# A nanobody against a DUF2283 protein, swap by swap

The surface this nanobody covers is made mostly of beta strands and neighboring loops, with aromatic and aliphatic side chains lying among acidic ones. It belongs to our target, a DUF2283 domain-containing protein from Actinomycetes.

Target sequence: MFIEARIPLVCSYDSDADAAYIYLDHPIPAGAAEQLVPFEPEDGMFNLDLNADGHVLGVEIIGARKYLPPALLQAILAQSQDTNE

Starting nanobody: QVQLQESGGGLVQAGGSLRLSCAASGRTDSTRSMGWFRQAPGKEREFVAAVYWLVGATYNADSVKGRFTISRDNAKNTVSLQMNSLKPEDTAVYYCAADQWDYDDGERIYYWGQGTQVTVSS

Predicted structure:
Amino acid sequence: MFIEARIPLVCSYDSDADAAYIYLDHPIPAGAAEQLVPFEPEDGMFNLDLNADGHVLGVEIIGARKYLPPALLQAILAQSQDTNE
Amino acid sequence: QVQLQESGGGLVQAGGSLRLSCAASGRTDSTRSMGWFRQAPGKEREFVAAVYWLVGATYNADSVKGRFTISRDNAKNTVSLQMNSLKPEDTAVYYCAADQWDYDDGERIYYWGQGTQVTVSS
Repeated sequence: MFIEARIPLVCSYDSDADAAYIYLDHPIPAGAAEQLVPFEPEDGMFNLDLNADGHVLGVEIIGARKYLPPALLQAILAQSQDTNE
Repeated sequence: QVQLQESGGGLVQAGGSLRLSCAASGRTDSTRSMGWFRQAPGKEREFVAAVYWLVGATYNADSVKGRFTISRDNAKNTVSLQMNSLKPEDTAVYYCAADQWDYDDGERIYYWGQGTQVTVSS
């Protein structure tokens, strides 16, 4: 069976670190992330945070200006400016 | 909250070495990673190196691989960056960063030191 859905996710971007985070579970309490699965692209760093049961809690992308699809990064920046006002 | 204090910056000749240190104090038990970023005048801050607490793995930007080594002291919440074979393009303010989970709202938050200047003369 194939299922398609549209589900809003919390995303963040830190412009000083050039780091985006896509939450699959939000909020993530301190201590919940007990495993890390790293991947090292040429000009960045990607990580999965997992809980003790092996559920993916979130996705980190360092080097977001290079590696995140531009439309998604712009959407995050636009939303962040609105919430900061 | 965590407080970060860098040390070890200065002026060094090209080809030389320098060792940066960053001590974390205060709330350190939610640290996900610690590392170094740098910012040259008129440029964006860029990733240099990090160590991740859970796996102890270290990562370096391609521009510094083979020249810089990040390490941590597990008992002291301190990370160090050994910088060898320094080049003039390594001149920047070097910032220690700690990547933590916020206890109150569960957000990932970067905390930054004040920065330490590294100047590599030709």

All structures and changes in binding described here are computed, and none has been checked by experiment. Numbering runs sequentially along each chain, without an antibody scheme, and residues belong to the nanobody unless labeled as the target's. Each mutant is compared with the template, the best design up to that point.

## R to Y at position 32, G to F at position 106

This pair of aromatic swaps is predicted to weaken binding. In the template, R32 in CDR1 forms salt bridges with target D49 and E60, while G106 in CDR3 makes a backbone hydrogen bond with target I28. The mutant has no reliable modeled pose, so lost charge and added bulk both remain suspects.

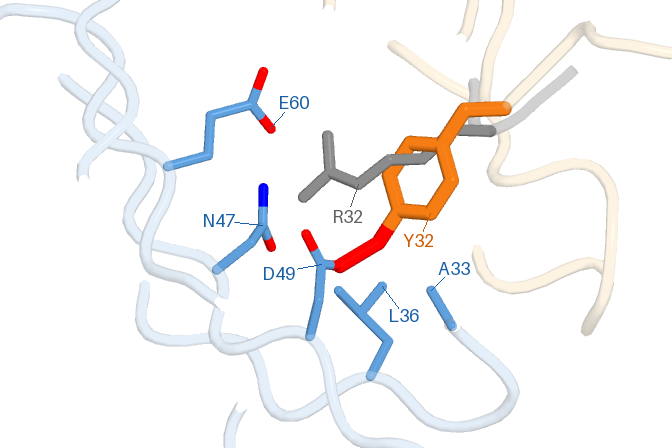
R to Y at position 32 near target D49 and E60, with the old side chain gray, the new one orange and target residues blue. The close-ups each come from a single predicted structure, whose polar contacts are dashed; the discussion ignores those that don't recur across predictions.

## W to V at position 101

With valine here, the nanobody is expected to be a weaker binder. W101 in CDR3 lies against target Y21, I28, A30, A33 and D49. The mutant's placement is uncertain, but valine is probably too small to span that patch.

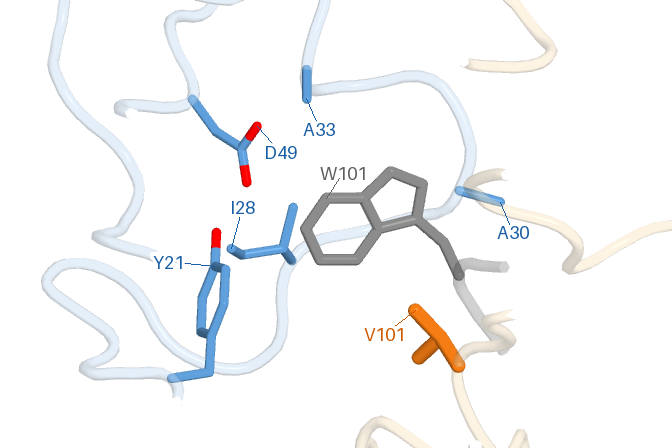
W to V at position 101, with target Y21, I28, A30, A33 and D49.

## L to P at position 54

Proline in this CDR2 position is computed to be unfavorable. L54 rests on target E34 and Q35. No dependable pose emerges for the mutant, though proline could both shorten that reach and constrain the loop.

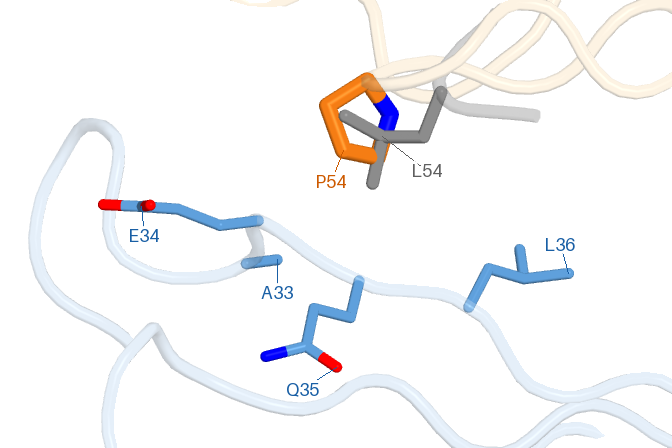
L to P at position 54, beside target E34 and Q35.

## E to L at position 107

This CDR3 swap is predicted to be tolerated, with essentially no change in binding. E107 only grazes target Y23 and H26, whereas leucine packs against both. Meanwhile V55 loses contact with target L36, perhaps offsetting the gain. The starting design remains the template.

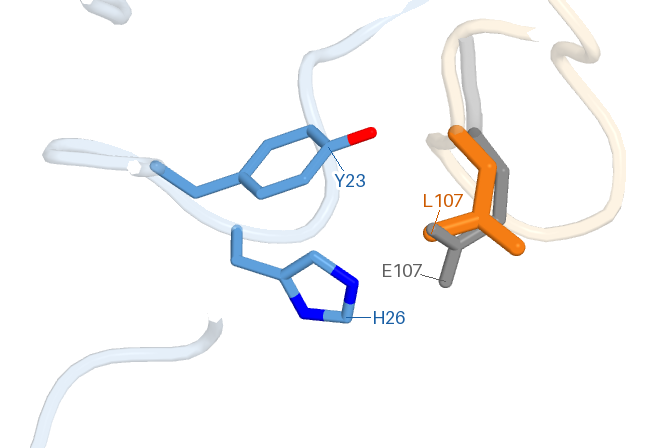
E to L at position 107, with target Y23 and H26.

## D to T at position 105, E to N at position 107

Together, these CDR3 swaps are predicted to strengthen binding. N107 gains a hydrogen bond to target H26. T105 brushes target H26 and P27, much as the aspartate brushed P27. Shedding two negative charges may also suit this acidic target, although neither swap is tested alone. Both enter the template.

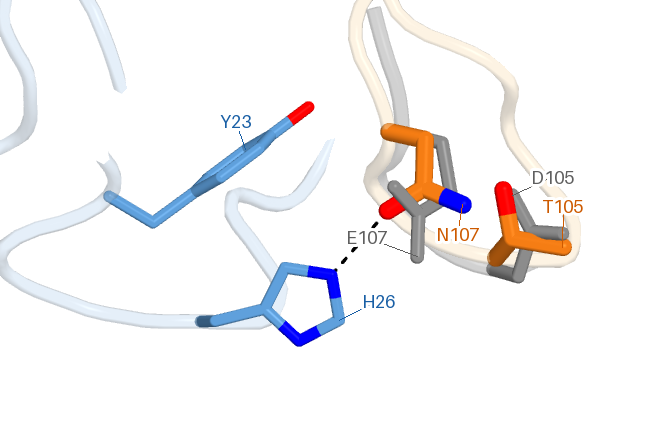
E to N at position 107 and D to T at position 105, with target Y23 and H26.

## S to F at position 30, Y to I at position 59

This mutant is expected to be a much weaker binder. F30 in CDR1 settles against target A30, which serine hardly reached, but W101 and Y103 lose their contacts with that same alanine. In CDR2, I59 keeps the tyrosine's contacts with target E40 and M45 but misses target P38. Displacement of CDR3, reduced coverage at 59, or both could be responsible.

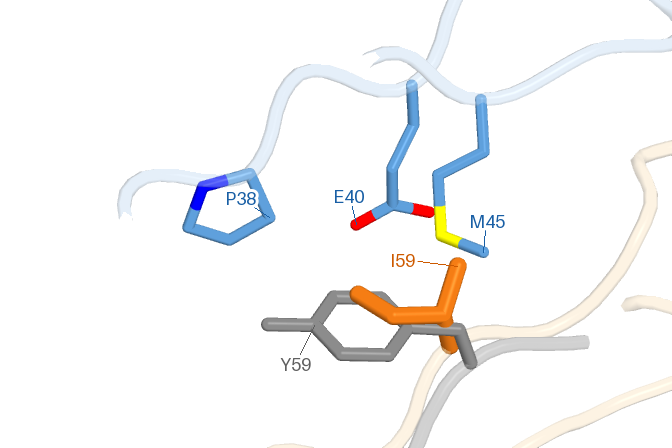
Y to I at position 59, with target P38, E40 and M45.

## Y to I at position 52, L to F at position 54

The two CDR2 swaps are predicted to be severely damaging. Y52 packs against target L36, M45 and N47 and hydrogen bonds to N47, while isoleucine keeps only L36 and M45. F54 finds no lasting partner in place of target E34 and Q35. Other contacts shift, including a new hydrogen bond from Y59 to target N47, apparently without making up the loss.

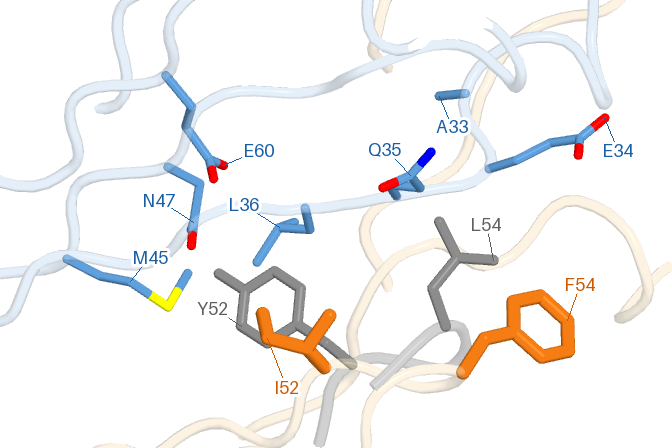
Y to I at position 52 and L to F at position 54, with target E34, Q35, L36, M45 and N47.

## Y to I at position 52

Even alone, this swap is computed to be strongly unfavorable. Of the tyrosine's three partners, isoleucine retains only target L36, and V55 slips off that residue. A short, branched side chain seems unable to replace the ring and its hydrogen bond.

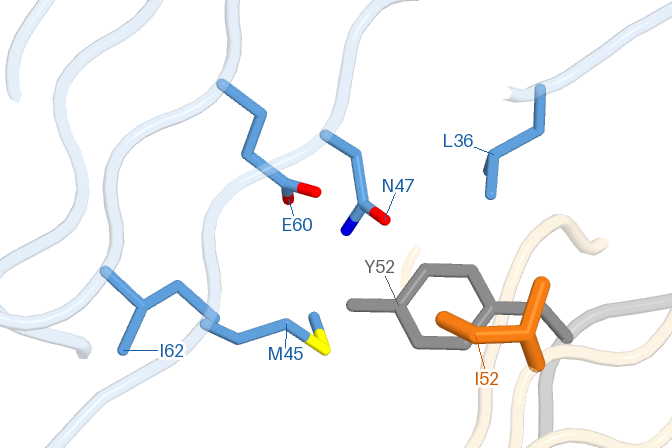
Y to I at position 52, with target L36, M45 and N47.

## R to H at position 32, G to F at position 106

Combining these swaps is predicted to weaken binding sharply. Histidine trades the arginine's two salt bridges for a hydrogen bond to target D49. F106 gives up the backbone bond to target I28, instead bonding to target H26 and leaning on P27. R108 picks up a salt bridge with target D49, but W101 loses target A30, A33 and D49. Either swap could be unsettling the tryptophan.

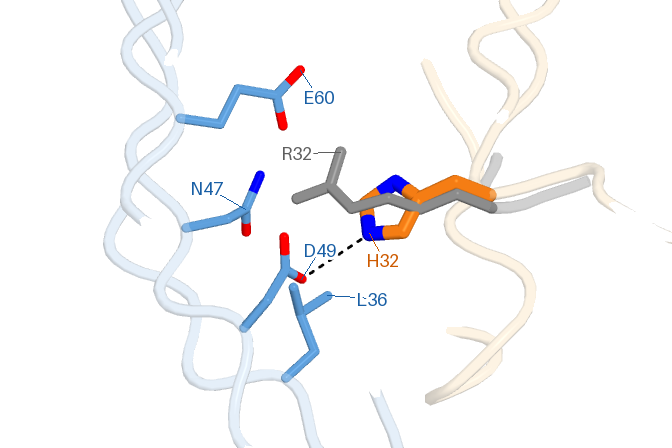
R to H at position 32, with target D49 and E60.

## R to W at position 32

The tryptophan mutant is expected to be a weaker binder. Its ring packs against target A33, L36 and D49 and hydrogen bonds to D49, but both of R32's salt bridges are gone. W101 also loses target Y21 and A30. Although R108 again pairs with target D49, the result suggests that extra packing cannot replace a positive charge at 32.

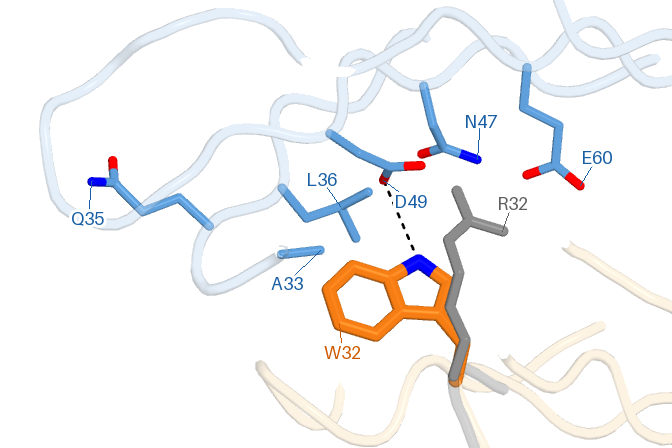
R to W at position 32, with target A33, L36, D49 and E60.

## T to K at position 105, Y to D at position 110

These CDR3 swaps are computed to be highly unfavorable. Y110 covers target D14, A17 and A19 and hydrogen bonds to target E60. Aspartate loses all of this and puts a negative charge near target D14. K105, like the threonine, hardly meets the target, so position 110 is the likelier cause, though it is not isolated.

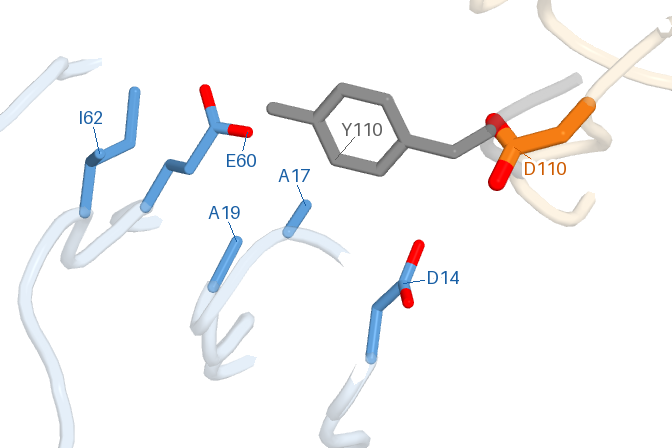
Y to D at position 110, with target D14, A17, A19 and E60.

## R to L at position 108

Leucine at this CDR3 position is predicted to be highly advantageous. It gives up the arginine's salt bridge with target E60 while keeping the packing on target Y21 and the backbone hydrogen bond to target Y23. In the framework, F37 and F47 gain contact with target I62, and F47 also reaches target G44.

Burying a charged group is costly, and R32 already pairs with target E60, so a compact hydrophobic residue may let the nanobody seat better. The swap joins the template.

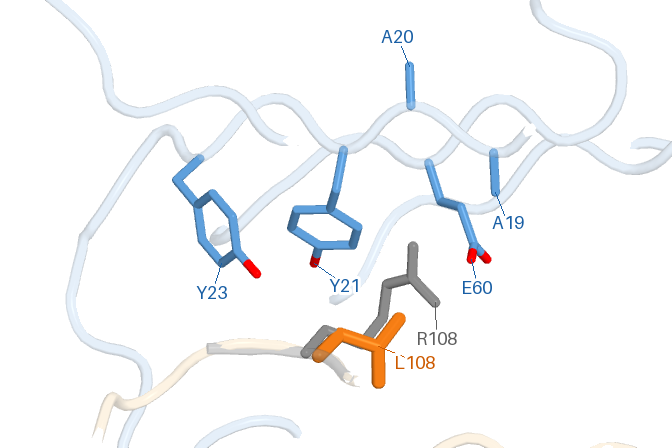
R to L at position 108, with target Y21, Y23 and E60.

## Y to F at position 52

This conservative swap is predicted to weaken binding. Phenylalanine still packs against target L36, M45 and N47, but without a hydroxyl it cannot hydrogen bond to N47. F47 also loses target G44, and D62 loses a backbone bond to target E42. Given the larger penalty for isoleucine on the earlier template, both ring and hydroxyl appear to contribute.

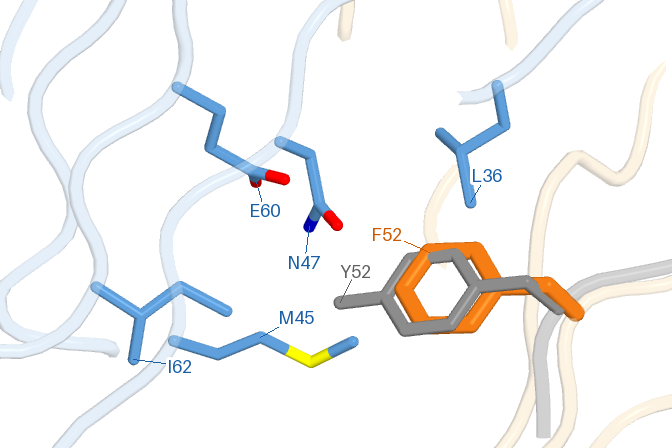
Y to F at position 52, with target L36, M45 and N47.

## A to S at position 57, D to T at position 99

The double mutant is expected to be a stronger binder. D99 in CDR3 holds a negative charge close to target E60, whereas neutral threonine just skims it. Position 57 in CDR2 makes no consistent target contact as either residue. Relief of repulsion is a plausible explanation, though the swaps are not separated. Both are carried forward.

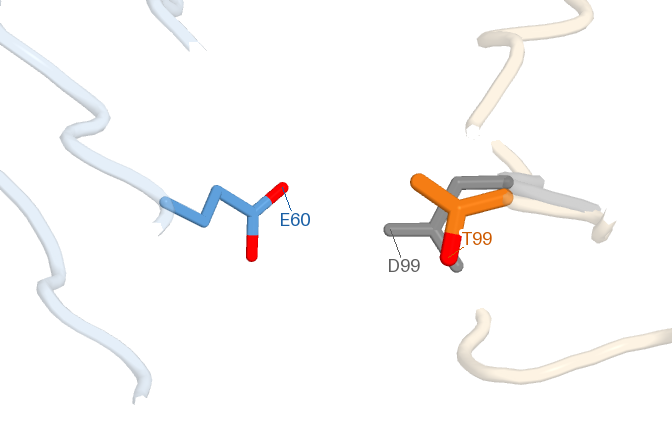
D to T at position 99, beside target E60.

## S to L at position 30, R to G at position 32

Binding is predicted to weaken greatly with these CDR1 swaps. S30 has only slight contact with target A30, while glycine leaves no side chain to pair with target D49 and E60. The mutant cannot be placed with confidence, and leucine's role is unknown, but the result fits the other replacements of R32.

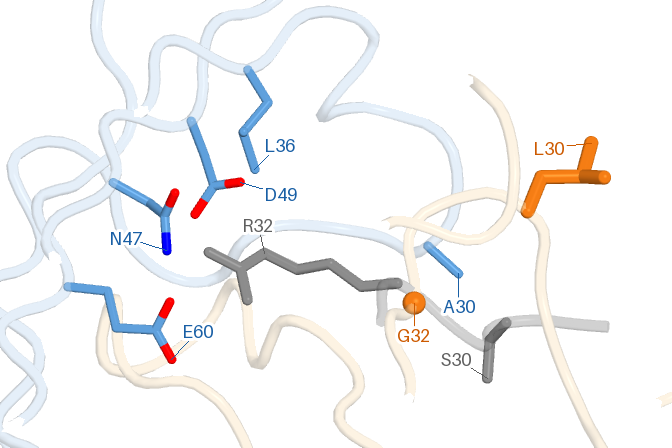
R to G at position 32 and S to L at position 30, laid onto the template's pose, with target A30, D49 and E60.

## V to T at position 55, Y to F at position 103

This pair is predicted to be tolerated, leaving binding about level. T55 in CDR2 touches target L36 more lightly than valine does. F103 in CDR3 keeps the tyrosine's contact with target A30, suggesting that this hydroxyl matters little. The template stays as it is.

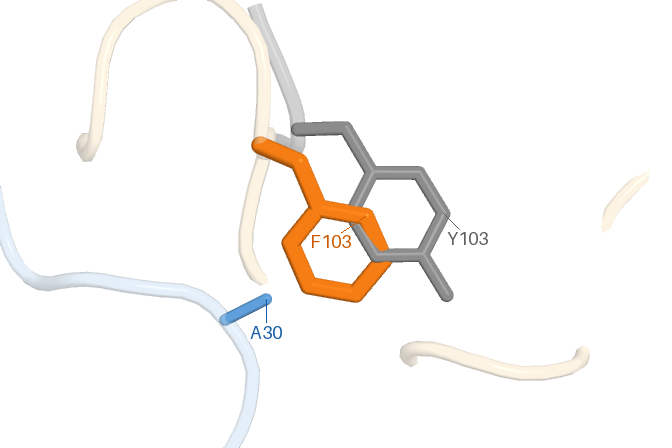
Y to F at position 103, with target A30.

## The final design

The best design carries A to S at position 57, D to T at position 99, D to T at position 105, E to N at position 107 and R to L at position 108. Its modeled interface is confident, and it is expected to be a much stronger binder than the starting nanobody.

Final sequence: QVQLQESGGGLVQAGGSLRLSCAASGRTDSTRSMGWFRQAPGKEREFVAAVYWLVGSTYNADSVKGRFTISRDNAKNTVSLQMNSLKPEDTAVYYCAATQWDYDTGNLIYYWGQGTQVTVSS

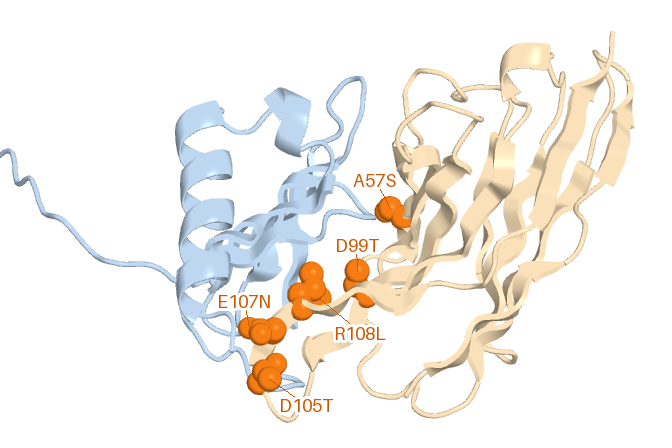
The final complex, with the target pale blue, the nanobody pale orange and the changed side chains as orange spheres.

## What this target wants

The predictions favor arginine at 32 against target D49 and E60, tryptophan at 101 over the patch around target Y21 and I28, and tyrosine at 52, with its hydroxyl reaching target N47. At 108 they prefer leucine against target Y21, even at the price of a salt bridge.

Evidence from paired swaps supports keeping Y59, G106 and Y110, and using neutral polar residues at 99, 105 and 107. L54 also looks worth keeping, while framework residues F37, F47 and W112 supply further packing in the model, untested by swaps.

The computed results argue against shrinking the interface aromatics, putting proline at 54, placing acids beside target D14 or E60, and adding CDR1 bulk that may dislodge W101.